Engineer: The target is a HIT domain-containing protein from Actinomycetota.

Target sequence: MHRYPQVTVRLNPKWWPGTPGNLLVVPHAHHENLFDLPLDLAEPLHRATRDAAIALKRALDCEGVSTRQHNEPAGHQDVWHYHVHVFPRYTDDGLYGSHGAWASAEEMSAMADRIRSAWPS

Starting nanobody, numbered sequentially: QVQLVESGGGLVQPGGSLRLSCAASGFTFSSYDMNWYRQVPGQGLEWVTSILYSNDLKYADSVKGRFTVSRDNPKSTVSLQMNSLKPEDTGVYYCMALNIEEDFRSHWGQGTQVTVSS

A model of the two together, with the target as the first chain:
């Protein structure tokens, strides 16, 4: 999707049905979660998160953008490498009552092209 | 070519035990986090447990004390010992391998059915 020196932004193949498109902002160095994250990664991660959110707004004309980052099992962490979800939001999109679903390869390619074309700078 | 093959599922009575296995090939096994998820009909995938490349163990609250995950890097296998099984543990269990060193890529097996029923 888009690669920075210390961070990569990827399209997640798993989307919430009312909010298609889910980006993952991932540092290259392995850190388990927020508690292990060195502060010198804060700016690179935030820059990539901001760029990803802007790209979503441009590509999808969504009404809003949410970010999520999960820590520990009770915080819904299920992948043990720090990552930030960035995804579009719409009024009454049902996010908190939905389950993720797999996107097809065609859906992935089309979404990736739209977002890539809208990447800031 | 990456392959993950789960085995060891079956029908078991409440309170019983099963041991699942996941055989992996096509990647450097020791550098991956290994994970178990389960699919309950009508619900999304539920994370169950992970054993990290560092051998750190992580468990969902619903299985702590009953399930034990382990890995054998020379044999490229991960195992899940499931004790004190409950009807709520019924589902299709999937093995997932996560590359923690490069591109955060995940690979999934085809699943094995576990049924806990009288």
């Amino acid at each position: 999707m888009h690669r920075y020196p210390q961070v990569t932004v990827r399209l997640n193949p798993k989307w919430w049905p009312g909010t298609p498109g889910n980006l993952l902002v991932v540092p290259h160095a392995h850190h388990e979660n927020l508690f292990d994250l060195p502060l010198d990664l804060a700016e690179p991660l935030h820059r990539a998160t901001r760029d990803a959110a802007i790209a979503l707004k441009r590509a999808l004309d969504c009404e809003g953008v949410s970010t999520r980052q999960h820590n520990e099992p009770a915080g819904h962490q299920d992948v043990w490498h720090y990552h930030v979800h960035v995804f579009p939001r719409y009024t009454d999109d049902g996010l908190y009552g939905s389950h993720g679903a797999w996107a097809s390869a065609e859906e992935m390619s089309a979404m990736a092209d739209r977002i890539r074309s809208a990447w800031p700078s | 070519q990456v392959q993950l093959v789960e085995s060891g599922g079956g029908l078991v009575q409440p309170g019983g035990s099963l041991r699942l296995s996941c055989a992996a090939s096509g990647f450097t096994f020791s550098s991956y986090d290994m994970n178990w998820y389960r699919q309950v009909p009508g619900q999304g995938l539920e994370w169950v447990t992970s054993i990290l490349y560092s051998n750190d163990l992580k468990y969902a609250d619903s299985v702590k004390g009953r399930f034990t995950v382990s890995r054998d890097n020379p044999k490229s296998t991960v195992s899940l010992q499931m004790n004190s099984l409950k009807p709520e543990d019924t589902g299709v269990y999937y093995c997932m391998a996560l590359n923690i060193e490069e591109d955060f890529r995940s690979h999934w097996g085809q699943g094995t059915q576990v049924t806990v029923s009288s």

Analyst: All structures and binding effects here are computed, not measured.

Engineer: The first candidate combines L52R and K58N in the binder's CDR2 with F104L in CDR3. How does it fare?

Analyst: It ranks lower than the starting design. Neither has a reliably predicted placement on the target, so contacts cannot explain the difference.

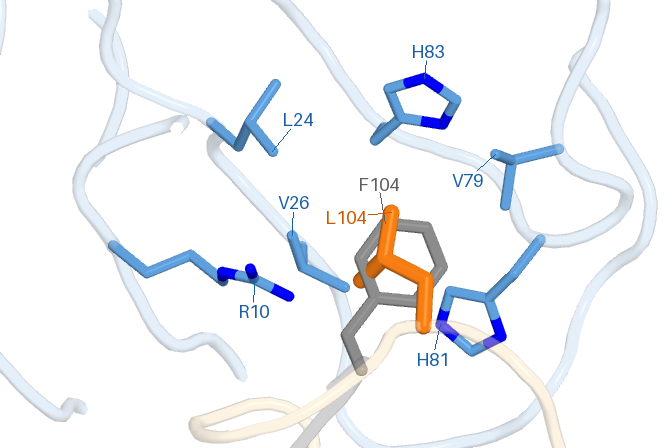
F104L beside target R10, L24, V26, V79, H81 and H83, with the old side chain gray, the new one orange and target residues blue. Dashes in these pictures mark polar contacts in a single prediction; only those that persist from model to model count as bonds in the text.

Engineer: What about K58G alone?

Analyst: Predicted binding is reduced. Glycine removes a positive charge and loosens the backbone, but with the binding position still uncertain, the cause is unclear.

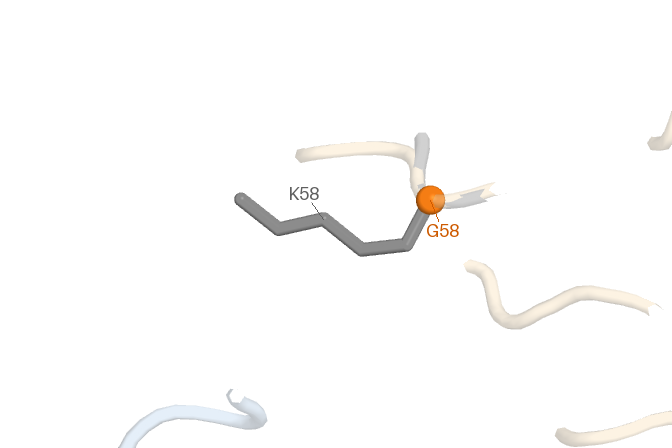
K58G, with the old binder laid onto the new pose and no target residue near enough to draw.

Engineer: And D33V in CDR1, with D56S and Y59F in CDR2?

Analyst: That candidate underperforms in silico. It sheds two negative charges and a tyrosine hydroxyl, but again offers no dependable interface to interpret. The start remains the parent sequence.

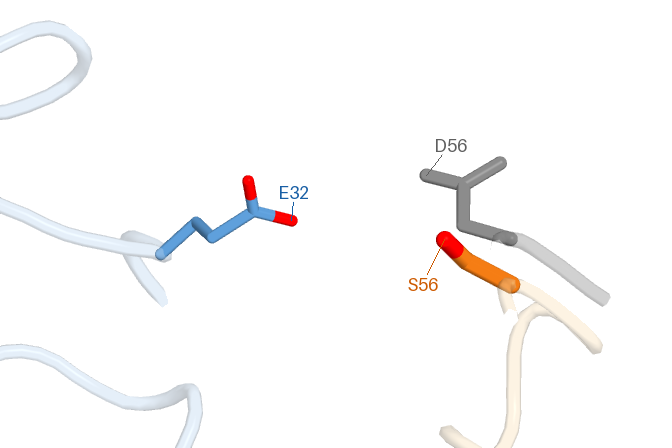
D56S near target E32.

Engineer: Next come L57T in CDR2, and I100V and S106M in CDR3.

Analyst: These give a predicted gain, and all enter the parent sequence. A defined pose emerges: binder V100 rests against target H30, M106 grazes target L24, and T57 has no consistent partner. The nonpolar CDR3 side chains may help seat the loop, though no mutation can be credited individually.

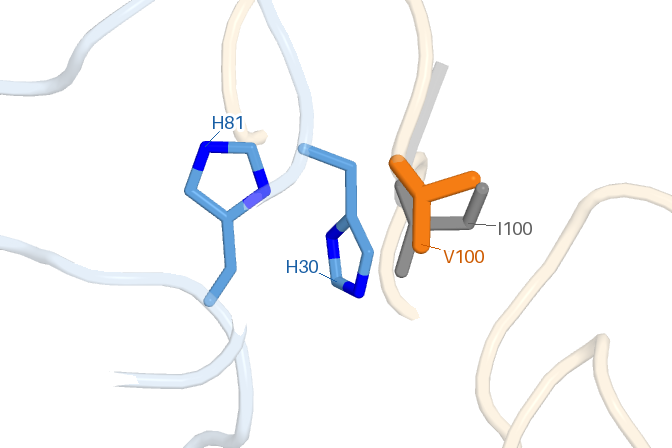
I100V with target H30 and H81.

Engineer: What does L52F do on that background?

Analyst: It causes a large predicted loss. Binder L52 sits against target W80, and with phenylalanine the complex no longer has a clear arrangement. Both residues are hydrophobic, so the likely problem is fitting a larger, rigid ring there.

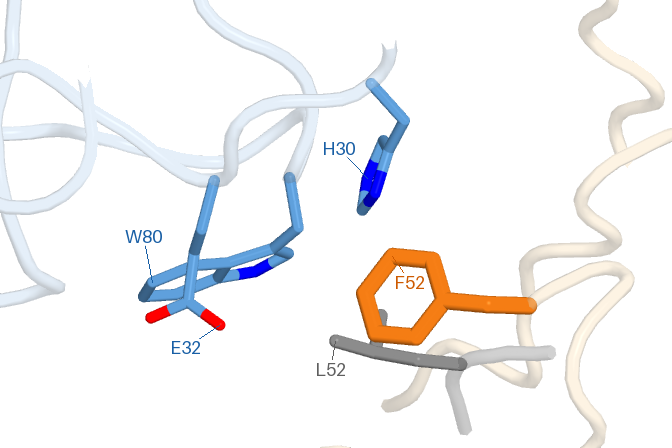
L52F with target H30, E32 and W80.

Engineer: How about Y53K with D56S, both in CDR2?

Analyst: Predicted binding is improved, and both are kept. Binder Y53 only brushes target H30, while D56 lies near target E32, an acid beside an acid. Neither replacement holds a lasting contact, so relief of repulsion is a plausible reason, although D56S also appears in an earlier losing combination.

Elsewhere, binder V100 gains contact with target H81, and R105 loses its unfavorable proximity to target R10. Binder Y37 gives up a hydrogen bond to the backbone of target D78.

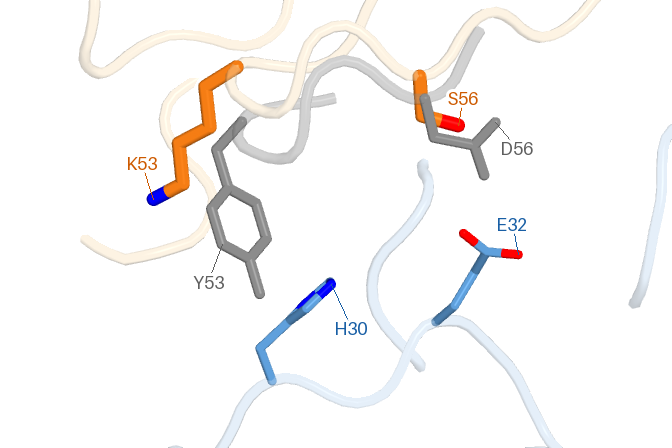
D56S and Y53K near target H30 and E32.

Engineer: Now take S50G in CDR2, with D103S and F104Y in CDR3.

Analyst: The candidate ranks far lower, and its placement becomes uncertain. In the parent sequence, binder S50 lightly contacts target D78 and W80, and D103 lies against target R10 with a backbone hydrogen bond. Binder F104 nestles among target R10, L24, V26, V79, H81 and H83. Burying a tyrosine hydroxyl in that partly nonpolar pocket could be costly, but the other mutations may contribute.

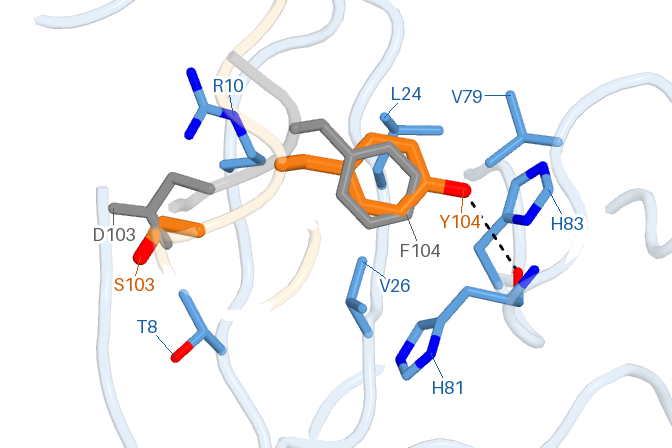
F104Y and D103S with target T8, R10, L24, V26, V79, H81 and H83.

Engineer: Does N55G in CDR2 matter?

Analyst: Predicted binding is essentially unchanged. Neither asparagine nor glycine engages the target consistently, which fits the indifference. N55 stays.

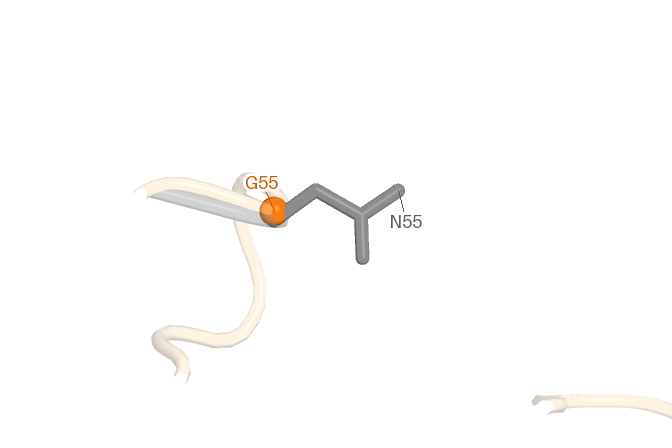
N55G, with no target residue close enough to show.

Engineer: What happens with L52W and V100Q?

Analyst: Predicted binding is sharply reduced. Binder L52 on target W80 and V100 on target H81 give way to an unresolved interface. Tryptophan may repeat the fit problem suggested by phenylalanine, while glutamine replaces a compact nonpolar group with a longer polar one. Their effects cannot be separated.

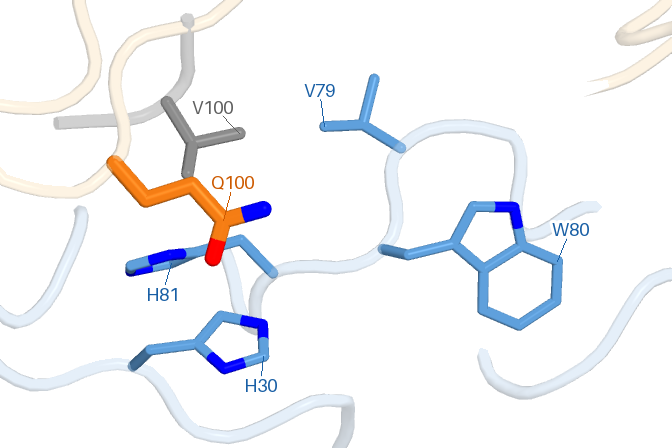
V100Q with target H30, V79, W80 and H81.

Engineer: Suppose F104Y is paired with S50D.

Analyst: The pair underperforms badly in silico, leaving no trustworthy pose. Aspartate would put a negative charge where binder S50 approaches target D78, and tyrosine again alters the pocket residue. Both F104Y candidates also change position 50, so the hydroxyl's role remains unproven.

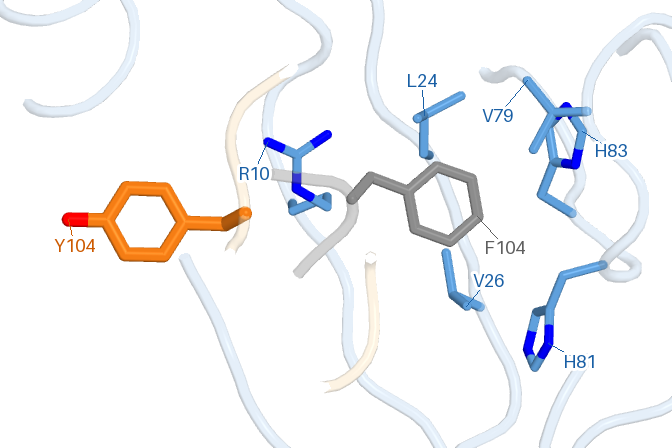
F104Y laid onto the earlier design's pose, with target R10, L24, V26, V79, H81 and H83.

Engineer: And M106L by itself?

Analyst: That brings a large predicted loss. Binder M106 now lies against target W102, a contact leucine fails to maintain. Methionine's longer, flexible chain probably reaches the ring more easily than a branched one.

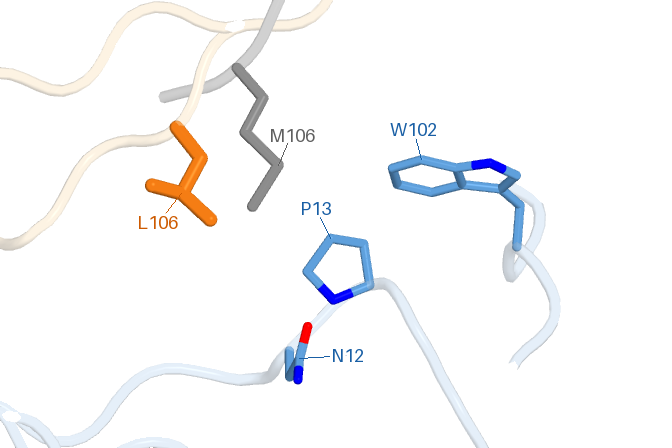
M106L with target N12, P13 and W102.

Engineer: How do S50T and L52S do together?

Analyst: They rank lower. The binder adopts a different pose, with T50 against target H30 in place of serine's light contacts with target D78 and W80. Binder S52 loses leucine's hold on W80, perhaps because it offers too little nonpolar surface.

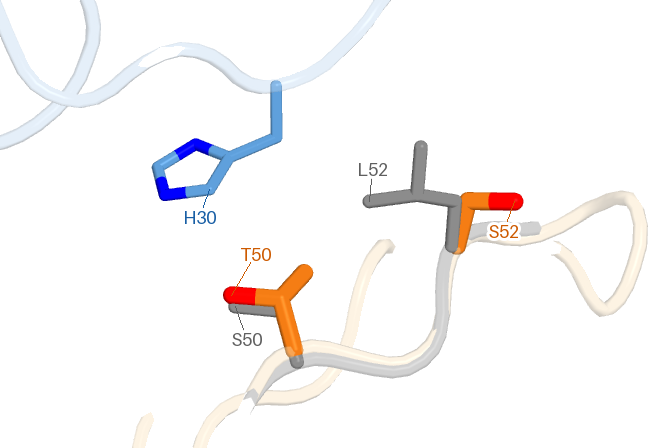
S50T and L52S near target H30, with the old binder laid onto the new pose.

Engineer: What about L52K with Y59F?

Analyst: Predicted binding is reduced. Binder K52 trades packing on target W80 for a salt bridge with target E32, and F59 loses tyrosine's faint contact with target P73.

The pose shifts too. Binder V100 leaves target H81, F104 exchanges target R10 for H30, R105 comes close to the like-charged R10, and Y37's hydrogen bond moves to the backbone of target D78. The salt bridge apparently does not compensate.

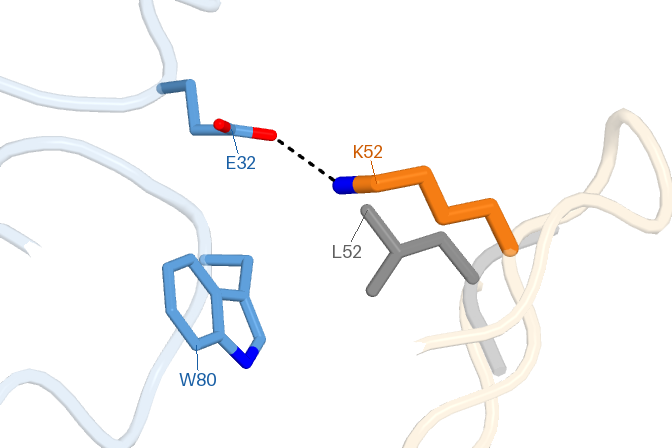
L52K with target E32 and W80.

Engineer: What is the effect of F104W?

Analyst: It outperforms the parent sequence in silico and is carried forward. Tryptophan contacts the same target residues as phenylalanine: R10, L24, V26, V79, H81 and H83. Its larger ring system probably fills the pocket more fully. Binder E102 also gains a backbone hydrogen bond to target R10.

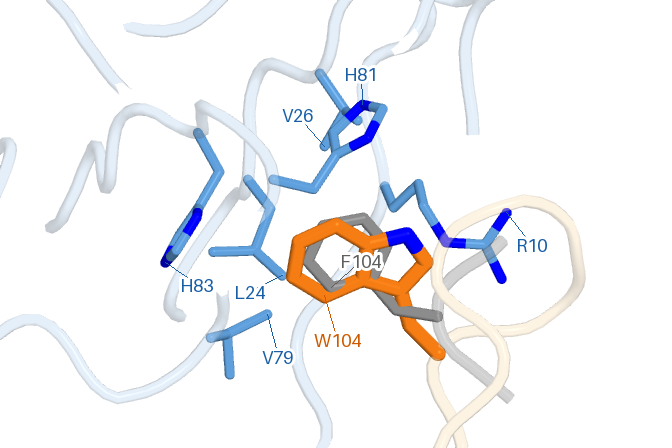
F104W among target R10, L24, V26, V79, H81 and H83.

Engineer: Consider K53S, V100I and M106N.

Analyst: The result is a predicted loss. Binder position 53 has no regular partner either way, and I100 preserves valine's contact with target H81. Binder N106 loses methionine's now light contacts with target V79 and W102. That makes it the likeliest cause, in line with M106L, though it is not isolated.

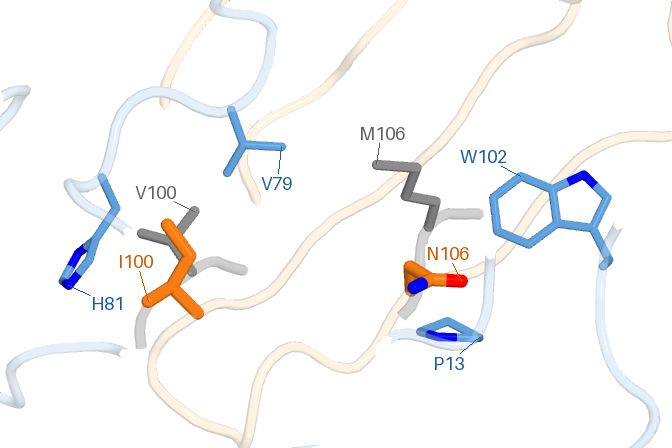
V100I and M106N with target P13, V79, H81 and W102.

Engineer: And E101L, E102R and R105E, all in CDR3?

Analyst: Predicted binding is improved, and all are kept. Binder E101 skims target H30, whereas L101 skims target H28 and H81. Binder R102 loses the backbone hydrogen bond to target R10, and position 105 has no stable contact before or after. However, binder D103 gains a salt bridge with R10. Rearranging the loop's charges may favor that pairing, but the credit belongs to the group.

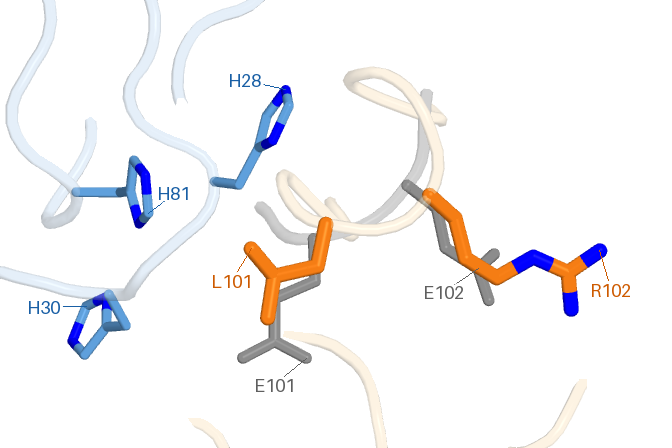
E101L and E102R near target H28, H30 and H81.

Engineer: Which design comes out best overall?

Analyst: That last candidate, which ranks far above the start, with moderate confidence in its predicted interface. It carries Y53K, D56S, L57T, I100V, E101L, E102R, F104W, R105E and S106M.

Final sequence: QVQLVESGGGLVQPGGSLRLSCAASGFTFSSYDMNWYRQVPGQGLEWVTSILKSNSTKYADSVKGRFTVSRDNPKSTVSLQMNSLKPEDTGVYYCMALNVLRDWEMHWGQGTQVTVSS

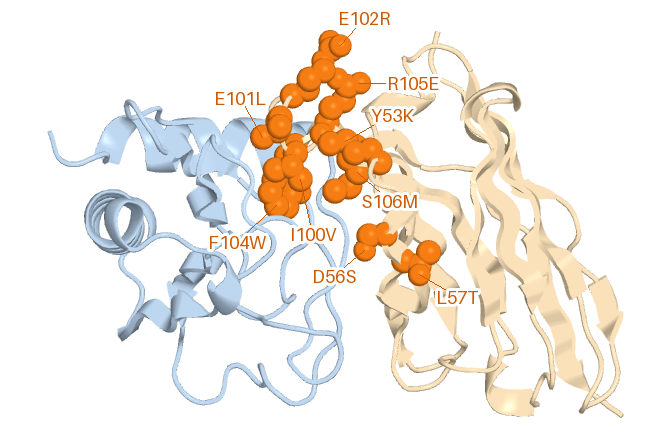
The final complex, with the target pale blue, the binder pale orange and side chains that differ from the start as orange spheres.

Engineer: So what does this target want from a binder?

Analyst: The predictions favor a large aromatic at binder position 104, with tryptophan best among those tried, against target R10, L24, V26, V79 and H83. Beside it, binder D103 supplies an acid and a backbone hydrogen bond for target R10. Aliphatic binder residues L98 and V100 cover target V79 and H81, and the flexible M106 meets target W102 alongside framework L45 and W108.

Around target W80, they favor a medium-sized nonpolar leucine at binder position 52, supported by K58, which also pairs with target E32. Binder framework W47 lies across target P73, D78 and W80, while Y37 hydrogen-bonds to D78.

The clearest things to avoid in these predictions are phenylalanine at binder position 52, leucine at 106 and glycine at 58. With evidence only from combinations, they also discourage tryptophan or polar residues at 52, glutamine at 100, tyrosine at 104, asparagine at 106, and acids close to target E32 or D78.